User: What surface does this minibinder cover? Its target is a TPM domain-containing protein from the Bacteroidota/Chlorobiota group.

Target: MTQKFLAKYLNDNDLKRIEEKISWVESKTSGEIKLCIKVTRGIYEDTLSPREIAVSEFFNLGMQNTKDRTGILIFILFDERKYEIIADEGIYEKIPEEKWRYVKEIIVNNFRNGNYCDGIIDVINEMGNMLIKEFPADGVNPDELSNEVVVK

Starting binder: QFEILEKLAKKIEKLAKEVKKSGDKEIYKEFDELKDYFVKIIKFLKDNGLDDEESRKEYEKYMKKAVKMIAKLEMKVYANKGVSSISGDWEDDE

Computed backbone of the complex, before any changes:
């Protein structure tokens, strides 16, 4: 997997914009939000469901290790047009069903039109604003997890 | 070749913590089966190497099963924690 295949969907400026947005959100909340992007499946993953891959990445990134279980993973498998958004147990009950439907609408409407970066930023805004409202920062982020977009 | 195997070993080590937190005896049993299976992969490599196509094909089968065993166990630990998700395909109707 190389990043040049990702340029079909997101260029370097797009990735920078997304990373800046994640960093801004995480500076305002004790929660955590990460984006994990794959263009294609990893080696040996051909029998896994996209959800299994996303949950595996959730654990790979250590997202279960937030103090209050407030991690959110946005996972995208571009060539298969699959997405998964995983909210940990501390935040999951705070997300009403209509919010999930709205986030799904953002993804579908933007990604169908090739607006990948804008769609991702809009999803981060929606989930991030909820994290900020429910778990506002009271200072330093509780762990050392990276705010970087994870491209795999 | 061994880079991915090392990554799986690290995943298994990290997963041990989550397995212990689960407190679930079925999850413990499956984790033990995973560890035993990983030992089989190491032994296969020591006994056979990867110099011929037949050995490489067999190694791929081992690795695919290990990855699936890990993924299934992660899903059980995830479901036992009560996390939530949405999923979809942005070209499909749902």
């Amino acid at each position: 997997m190389t990043q040049k295949f990702l340029a079909k969907y997101l260029n370097d400026n797009d990735l920078k914009r997304i990373e800046e947005k994640i960093s801004w959100v995480e500076s305002k909340t004790s929660g955590e939000i990460k984006l994990c992007i794959k263009v294609t499946r990893g080696i040996y993953e051909d029998t896994l469901s996209p959800r299994e891959i996303a949950v595996s990445e959730f654990f790979n990134l250590g997202m279960q290790n937030t103090k209050d279980r407030t991690g959110i993973l946005i996972f995208i498998l571009f060539d298969e047009r699959k997405y998964e958004i995983i909210a940990d147990e501390g935040i999951y009950e705070k997300i009403p069903e209509e919010k999930w439907r709205y986030v799904k609408e953002i993804i579908v409407n933007n990604f169908r039109n090739g607006n990948y970066c804008d769609g991702i930023i809009d999803v981060i805004n929606e989930m991030g604003n909820m994290l900020i409202k429910e778990f506002p920062a009271d200072g330093v982020n509780p762990d050392e997890l990276s705010n970087e977009v994870v491209v795999k | 070749q061994f880079e991915i195997l090392e990554k799986l070993a690290k995943k298994i080590e990290k997963l041990a913590k989550e397995v212990k937190k689960s407190g679930d005896k079925e999850i413990y049993k499956e984790f033990d089966e995973l560890k035993d299976y990983f030992v089989k992969i190491i032994k296969f490599l020591k006994d056979n190497g990867l110099d011929d196509e037949e050995s490489r094909k067999e190694y791929e089968k081992y690795m695919k099963k290990a990855v699936k065993m890990i993924a299934k166990l992660e899903m059980k630990v995830y479901a036992n924690k009560g996390v939530s998700s949405i999923s979809g395909d942005w070209e499909d109707d749902e």

Model: The binder's helices cover the target's Y44 loop and the helix bearing R51, V55 and F59, while its strand pairs with target R81 to A87. All structures and binding effects here are computed, not measured.

User: The binder changes V to I at position 83 and S to Q at 85, which touch target D88 and R51/I86, respectively. Does this design outperform the start?

Model: No, predicted binding is on par. Binder I83 meets target I86, and Q85 moves to target Y92 and W100, apparently an even trade.

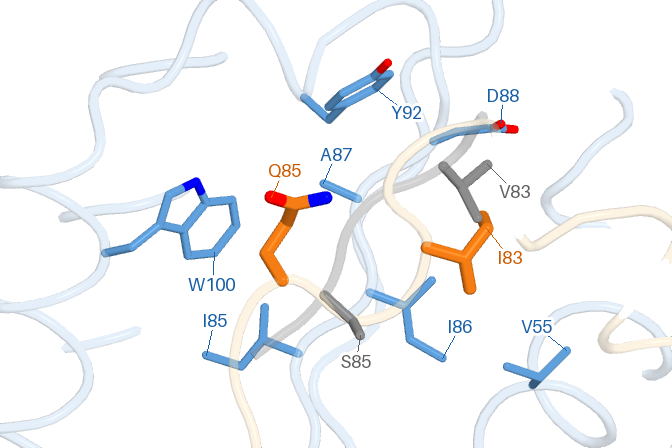
V to I at 83 and S to Q at 85 (old gray, new orange), with target I86, Y92 and W100 (blue). These views use one predicted model apiece and draw its polar contacts as dashes; the text counts only contacts that most of the models share.

User: Is binding looser after I to L at position 4, K to E at 17, Y to D at 59 and Y to R at 78? Binder I4 touches target I43/Y44, K17 has no stable partner, Y59 grazes Y44, and Y78 contacts R51, V55, F59 and I86.

Model: Yes, predicted binding is far looser. Binder R78 loses tyrosine's hydrogen bond to target R51, and packing around Y44 thins. Charge probably suits the greasy V55/F59 patch poorly, though no change is isolated.

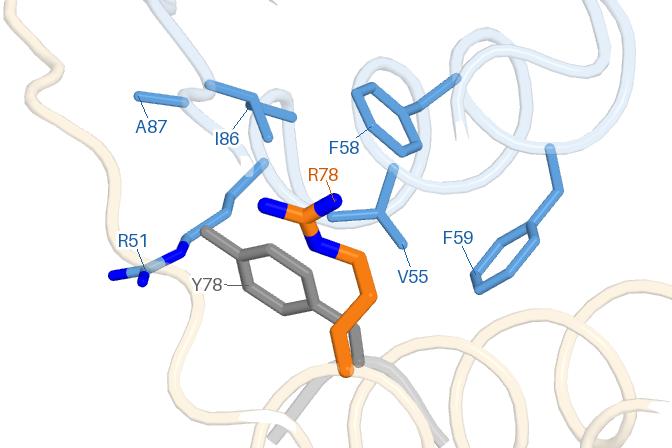
Y to R at 78, with target R51, V55 and F59.

User: Take E to D at position 60, K to S at 68, M to F at 75 and Y to W at 78. The originals touch target Y44, T47/L48/E52, R51/E52/V55 and R51/V55/F59/I86, respectively. Upgrade or downgrade?

Model: A large predicted downgrade. Binder D60 hydrogen-bonds to target Y44, but S68 loses the T47 and E52 bonds, and W78 the R51 bond. Those losses or the bulkier rings may contribute.

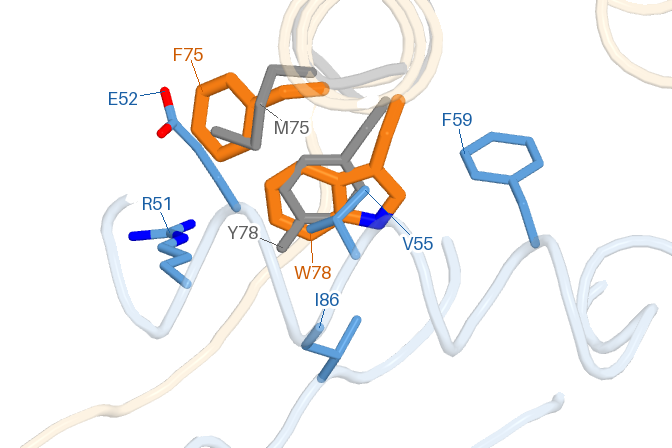
Y to W at 78 and M to F at 75, with target R51, V55 and F59.

User: How would Y to I at position 59, K to F at 81, S to P at 84 and E to S at 94 affect binding? Binder Y59 grazes target Y44, K81 touches R69, S84 contacts A87/Y92, and E94 lacks a regular partner.

Model: Predicted binding holds level. Binder F81 finds target F58, while P84 meets R51 but cannot donate a backbone hydrogen bond to A87. These effects may cancel.

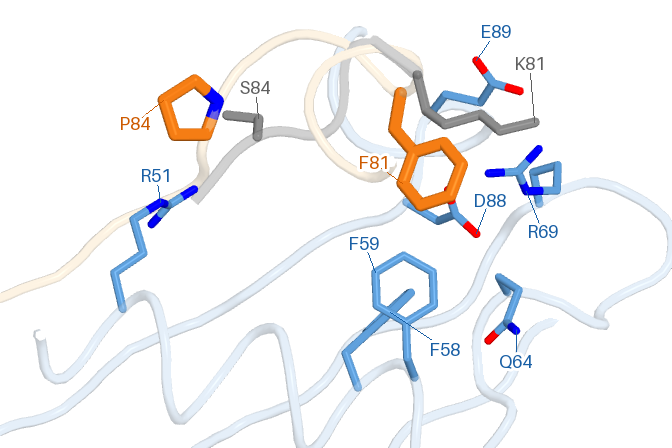
K to F at 81 and S to P at 84, with target R51, F58 and R69.

User: Is S to Q at position 85 with E to D at 91 a gain or a loss? Serine hydrogen-bonds to target R51; glutamate touches R81.

Model: Seemingly a wash, as modelled. Binder D91 gains a salt bridge to target R81, perhaps offsetting the lost R51 hydrogen bond.

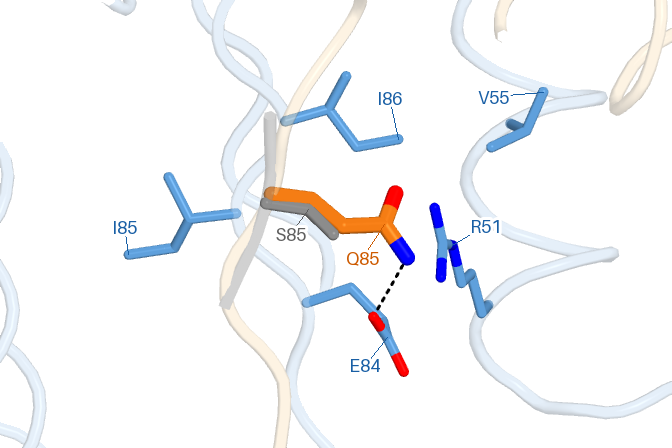
S to Q at 85, with target R51 and I86.

User: Binder I86 rests against target Y83, I85 and W100. Does I to M at position 86 beat the current lead?

Model: No, they are predicted to tie. Methionine keeps the backbone pairing and also reaches target V103 and K104, without evident benefit.

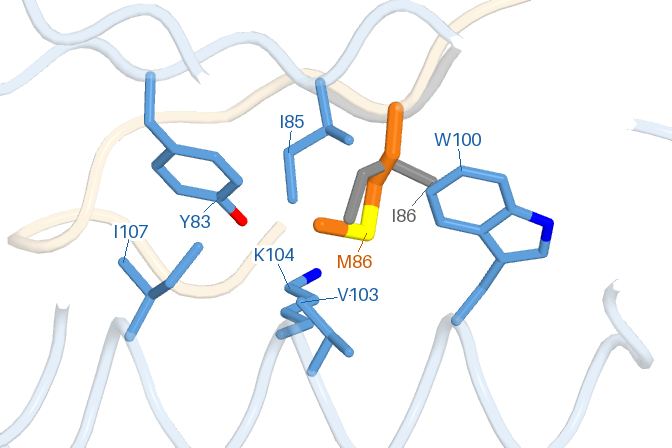
I to M at 86, with target Y83, W100 and V103.

User: Does binding loosen with K to R at position 81, beside target R69, and D to E at 93, which brushes target R112?

Model: No, it is modelled as equally tight. Binder R81 forms a salt bridge with target D88, and E93 with K104, but lingering repulsion from target R69 may limit the benefit.

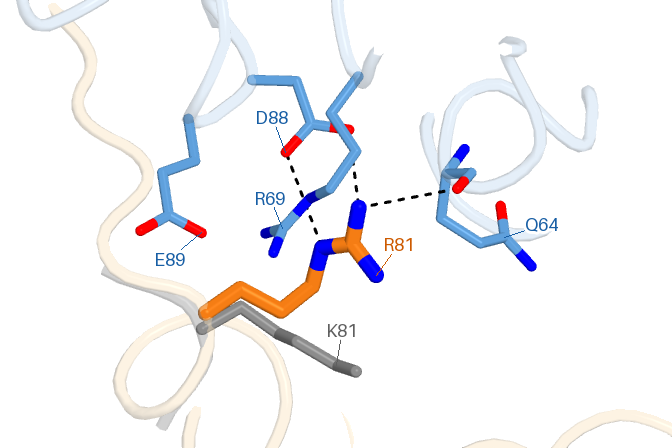
K to R at 81, with target R69 and D88.

User: Binder M63 leans on target Y44. Is M to Q at position 63 an upgrade or a downgrade?

Model: A predicted downgrade. Glutamine adds a hydrogen bond to Y44, while binder E60 loses contact there. The ring probably prefers a nonpolar neighbour at 63, since burying an amide means stripping away water.

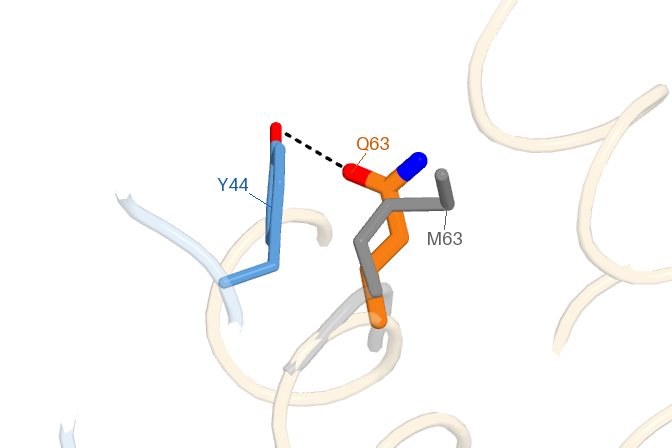
M to Q at 63, with target Y44.

User: What follows from K to Q at position 11, E to L at 60, S to E at 85 and E to Q at 91? The originals contact target S56/N60, Y44, R51/I86 and R81, respectively.

Model: Binding is expected to stay similar. Binder L60 adds packing against target I43, possibly balancing lost hydrogen bonds to target N60, R51 and A87.

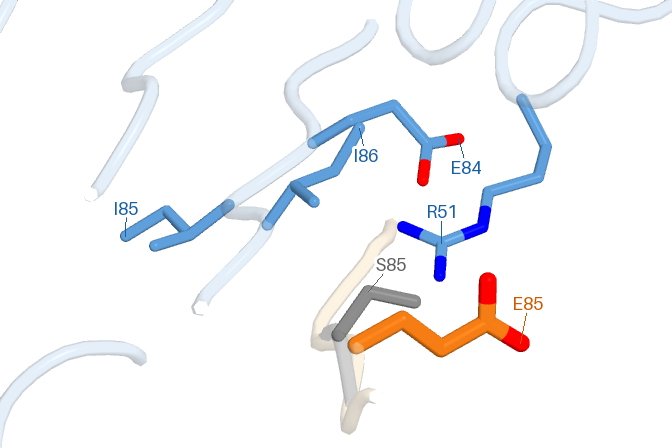
S to E at 85, with target R51 and I85.

User: Gain or loss for E to Y at position 74 and S to K at 87? Glutamate contacts target S56/F59, and serine touches E84.

Model: Neither, by prediction. Both keep their neighbours. Binder positions 74 and 11 lose hydrogen bonds, while K14 gains one to target N60, perhaps compensating.

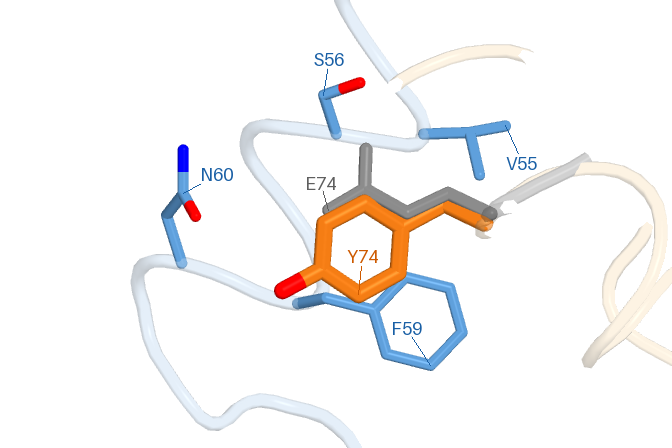
E to Y at 74, with target S56 and F59.

User: Does K to M at position 81, where lysine lies against target R69, outperform the current lead?

Model: Yes, predicted binding improves, and this design becomes the lead. Binder M81 nestles against target F59, Q64 and R69, its backbone hydrogen-bonding to R69. It likely relieves repulsion while adding packing. Phenylalanine also removes the charge, but sits differently and comes with other changes.

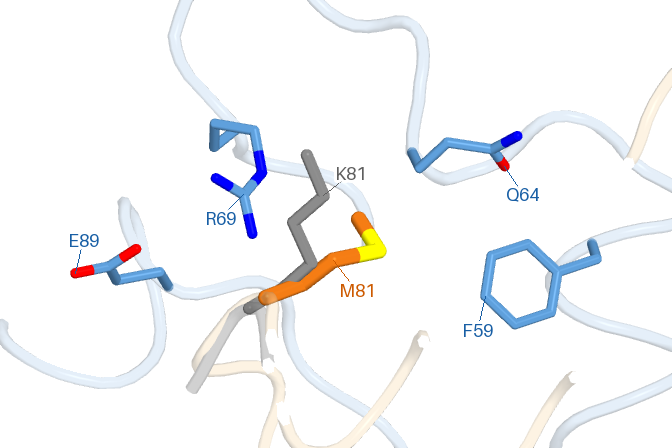
K to M at 81, with target F59, Q64 and R69.

User: Is the target held less tightly after S to R at position 84 and D to L at 92? Serine contacts target A87/Y92; aspartate now only grazes R112.

Model: No, more tightly in the prediction, so both carry forward. The new residues keep the same partners, leaving the gain unexplained by contacts.

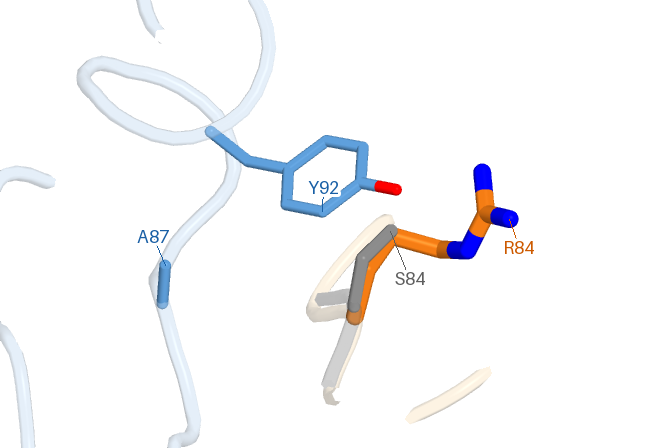
S to R at 84, with target A87 and Y92.

User: Consider K to P at position 11, K to R at 14, V to I at 83 and D to T at 89. Binder K11 bonds to target S56/N60, K14 brushes N60, V83 touches F58/D88, and D89 pairs with K82. Upgrade or downgrade?

Model: A predicted upgrade, and all four join the lead. Binder P11 leaves the interface, R14 hydrogen-bonds to target N60, I83 adds F59, and T89 bonds to R81's backbone. Binder E3 and K7 replace I4 against target Y44, suggesting that the first helix resettles. No single change can take credit.

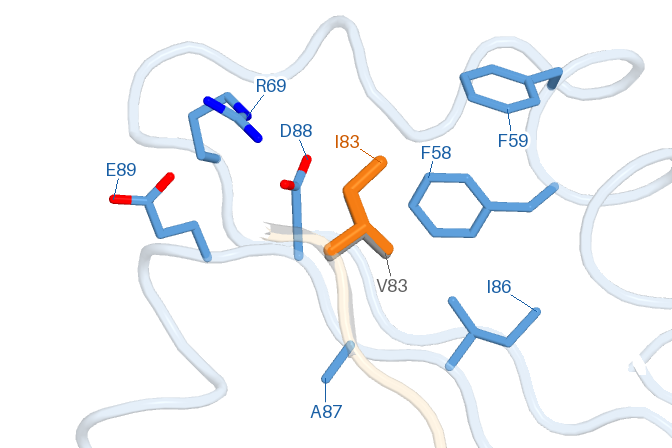
V to I at 83, with target F58, F59 and D88.

User: How would E to W at position 74 and S to W at 85 alter binding? The originals hydrogen-bond to target S56 and R51, respectively.

Model: They are predicted to weaken it greatly. Binder W74 touches target F59 and W85 touches R51/V55/I86, but both bonds vanish, and binder E3 and K7 leave Y44. Two bulky rings may displace the binder.

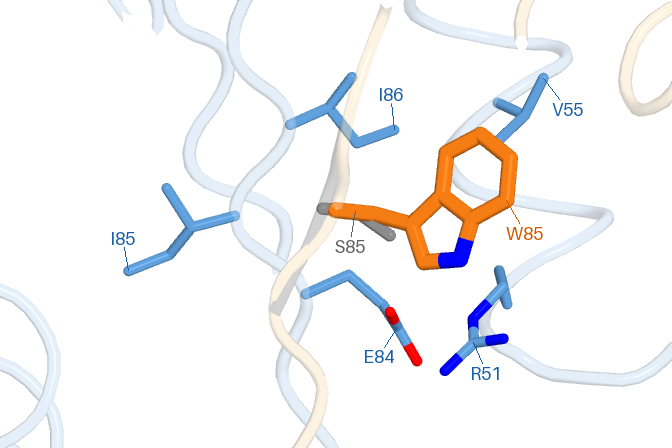
S to W at 85, with target R51, V55 and I86.

User: Binder K64 touches target Y44 and forms a salt bridge with D46. Is K to R at position 64 a gain or a loss?

Model: Seemingly neither, as computed. Arginine preserves both interactions, so either positive side chain probably serves.

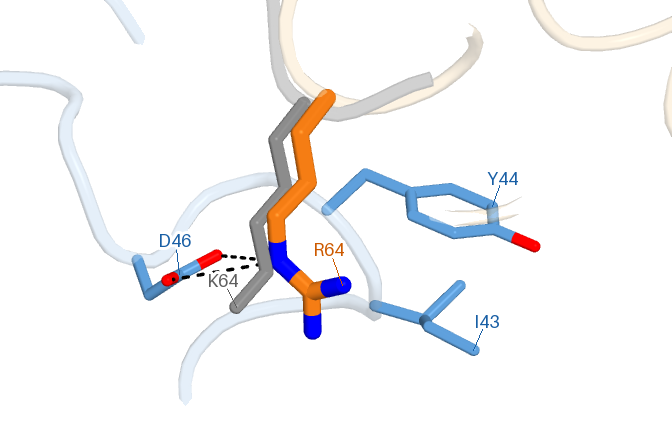
K to R at 64, with target Y44 and D46.

User: Does K to E at position 68 with Y to R at 78 beat the current lead? Lysine bonds to target T47 and E52; tyrosine now touches V55/F59.

Model: No, predicted binding is far worse. Binder E68 keeps only target L48 and may repel E52, while R78 puts charge against V55/F59. Either could be responsible.

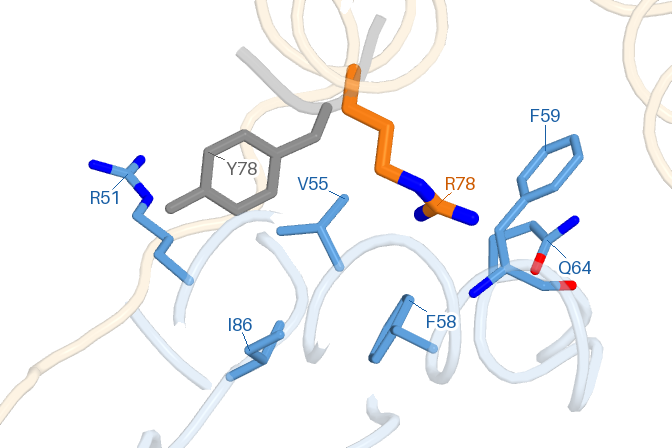
Y to R at 78, with target V55 and F59.

User: Binder W90 sits among target I76, F78, Y83, F111 and Y116, its backbone paired with R81. Is binding looser after W to K at position 90?

Model: Yes, it is predicted to loosen. Lysine merely brushes target K82, and neighbouring bonds to target R81 and R112 disappear. Tryptophan's broad ring likely anchors the tail in this hydrophobic pocket.

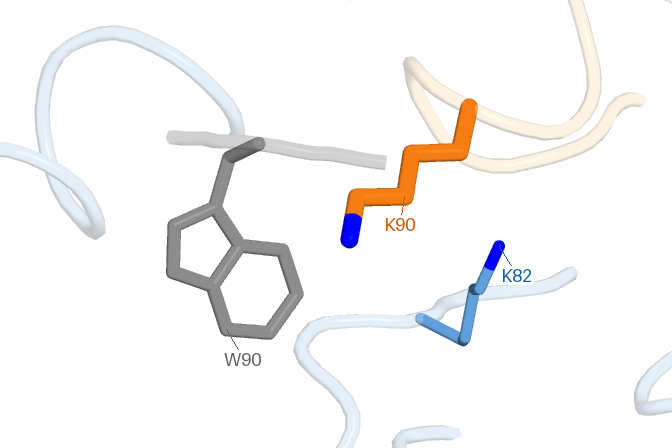
W to K at 90, with target K82 and the old binder overlaid on the new pose.

User: Which design is best overall, and what does this target want?

Model: The best carries P11, R14, M81, I83, R84, T89 and L92. It is predicted to bind far better than the start, with a confidently modelled interface.

Sequence: QFEILEKLAKPIERLAKEVKKSGDKEIYKEFDELKDYFVKIIKFLKDNGLDDEESRKEYEKYMKKAVKMIAKLEMKVYANMGIRSISGTWELDE

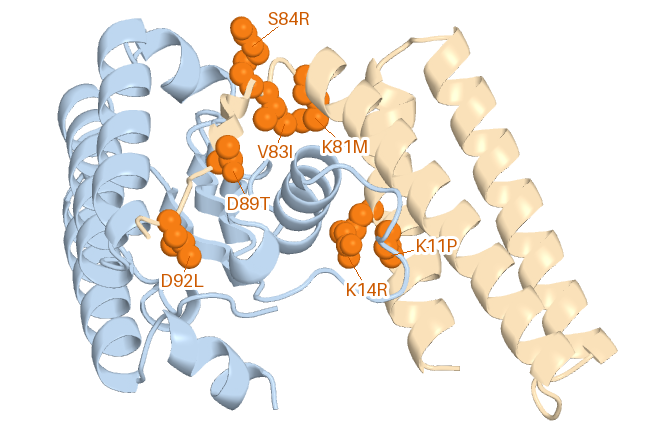
The final complex, target pale blue and binder pale orange, with changed side chains as orange spheres.

The predictions favor a large aromatic at binder 90 for the pocket around target F111, nonpolar methionine at 63 against target Y44, and a flexible, uncharged side chain at 81 beside target R69. Single changes support each.

Grouped changes suggest keeping binder K68 near target E52, Y78 on target V55/F59, and the strand pairing along the target's exposed edge. Binder 64 accepts K or R, and 86 accepts I or M. The predictions argue against glutamine at 63 and lysine at 90 and, less certainly, against replacing Y78, removing the positive charge at 68, or placing tryptophans at both 74 and 85.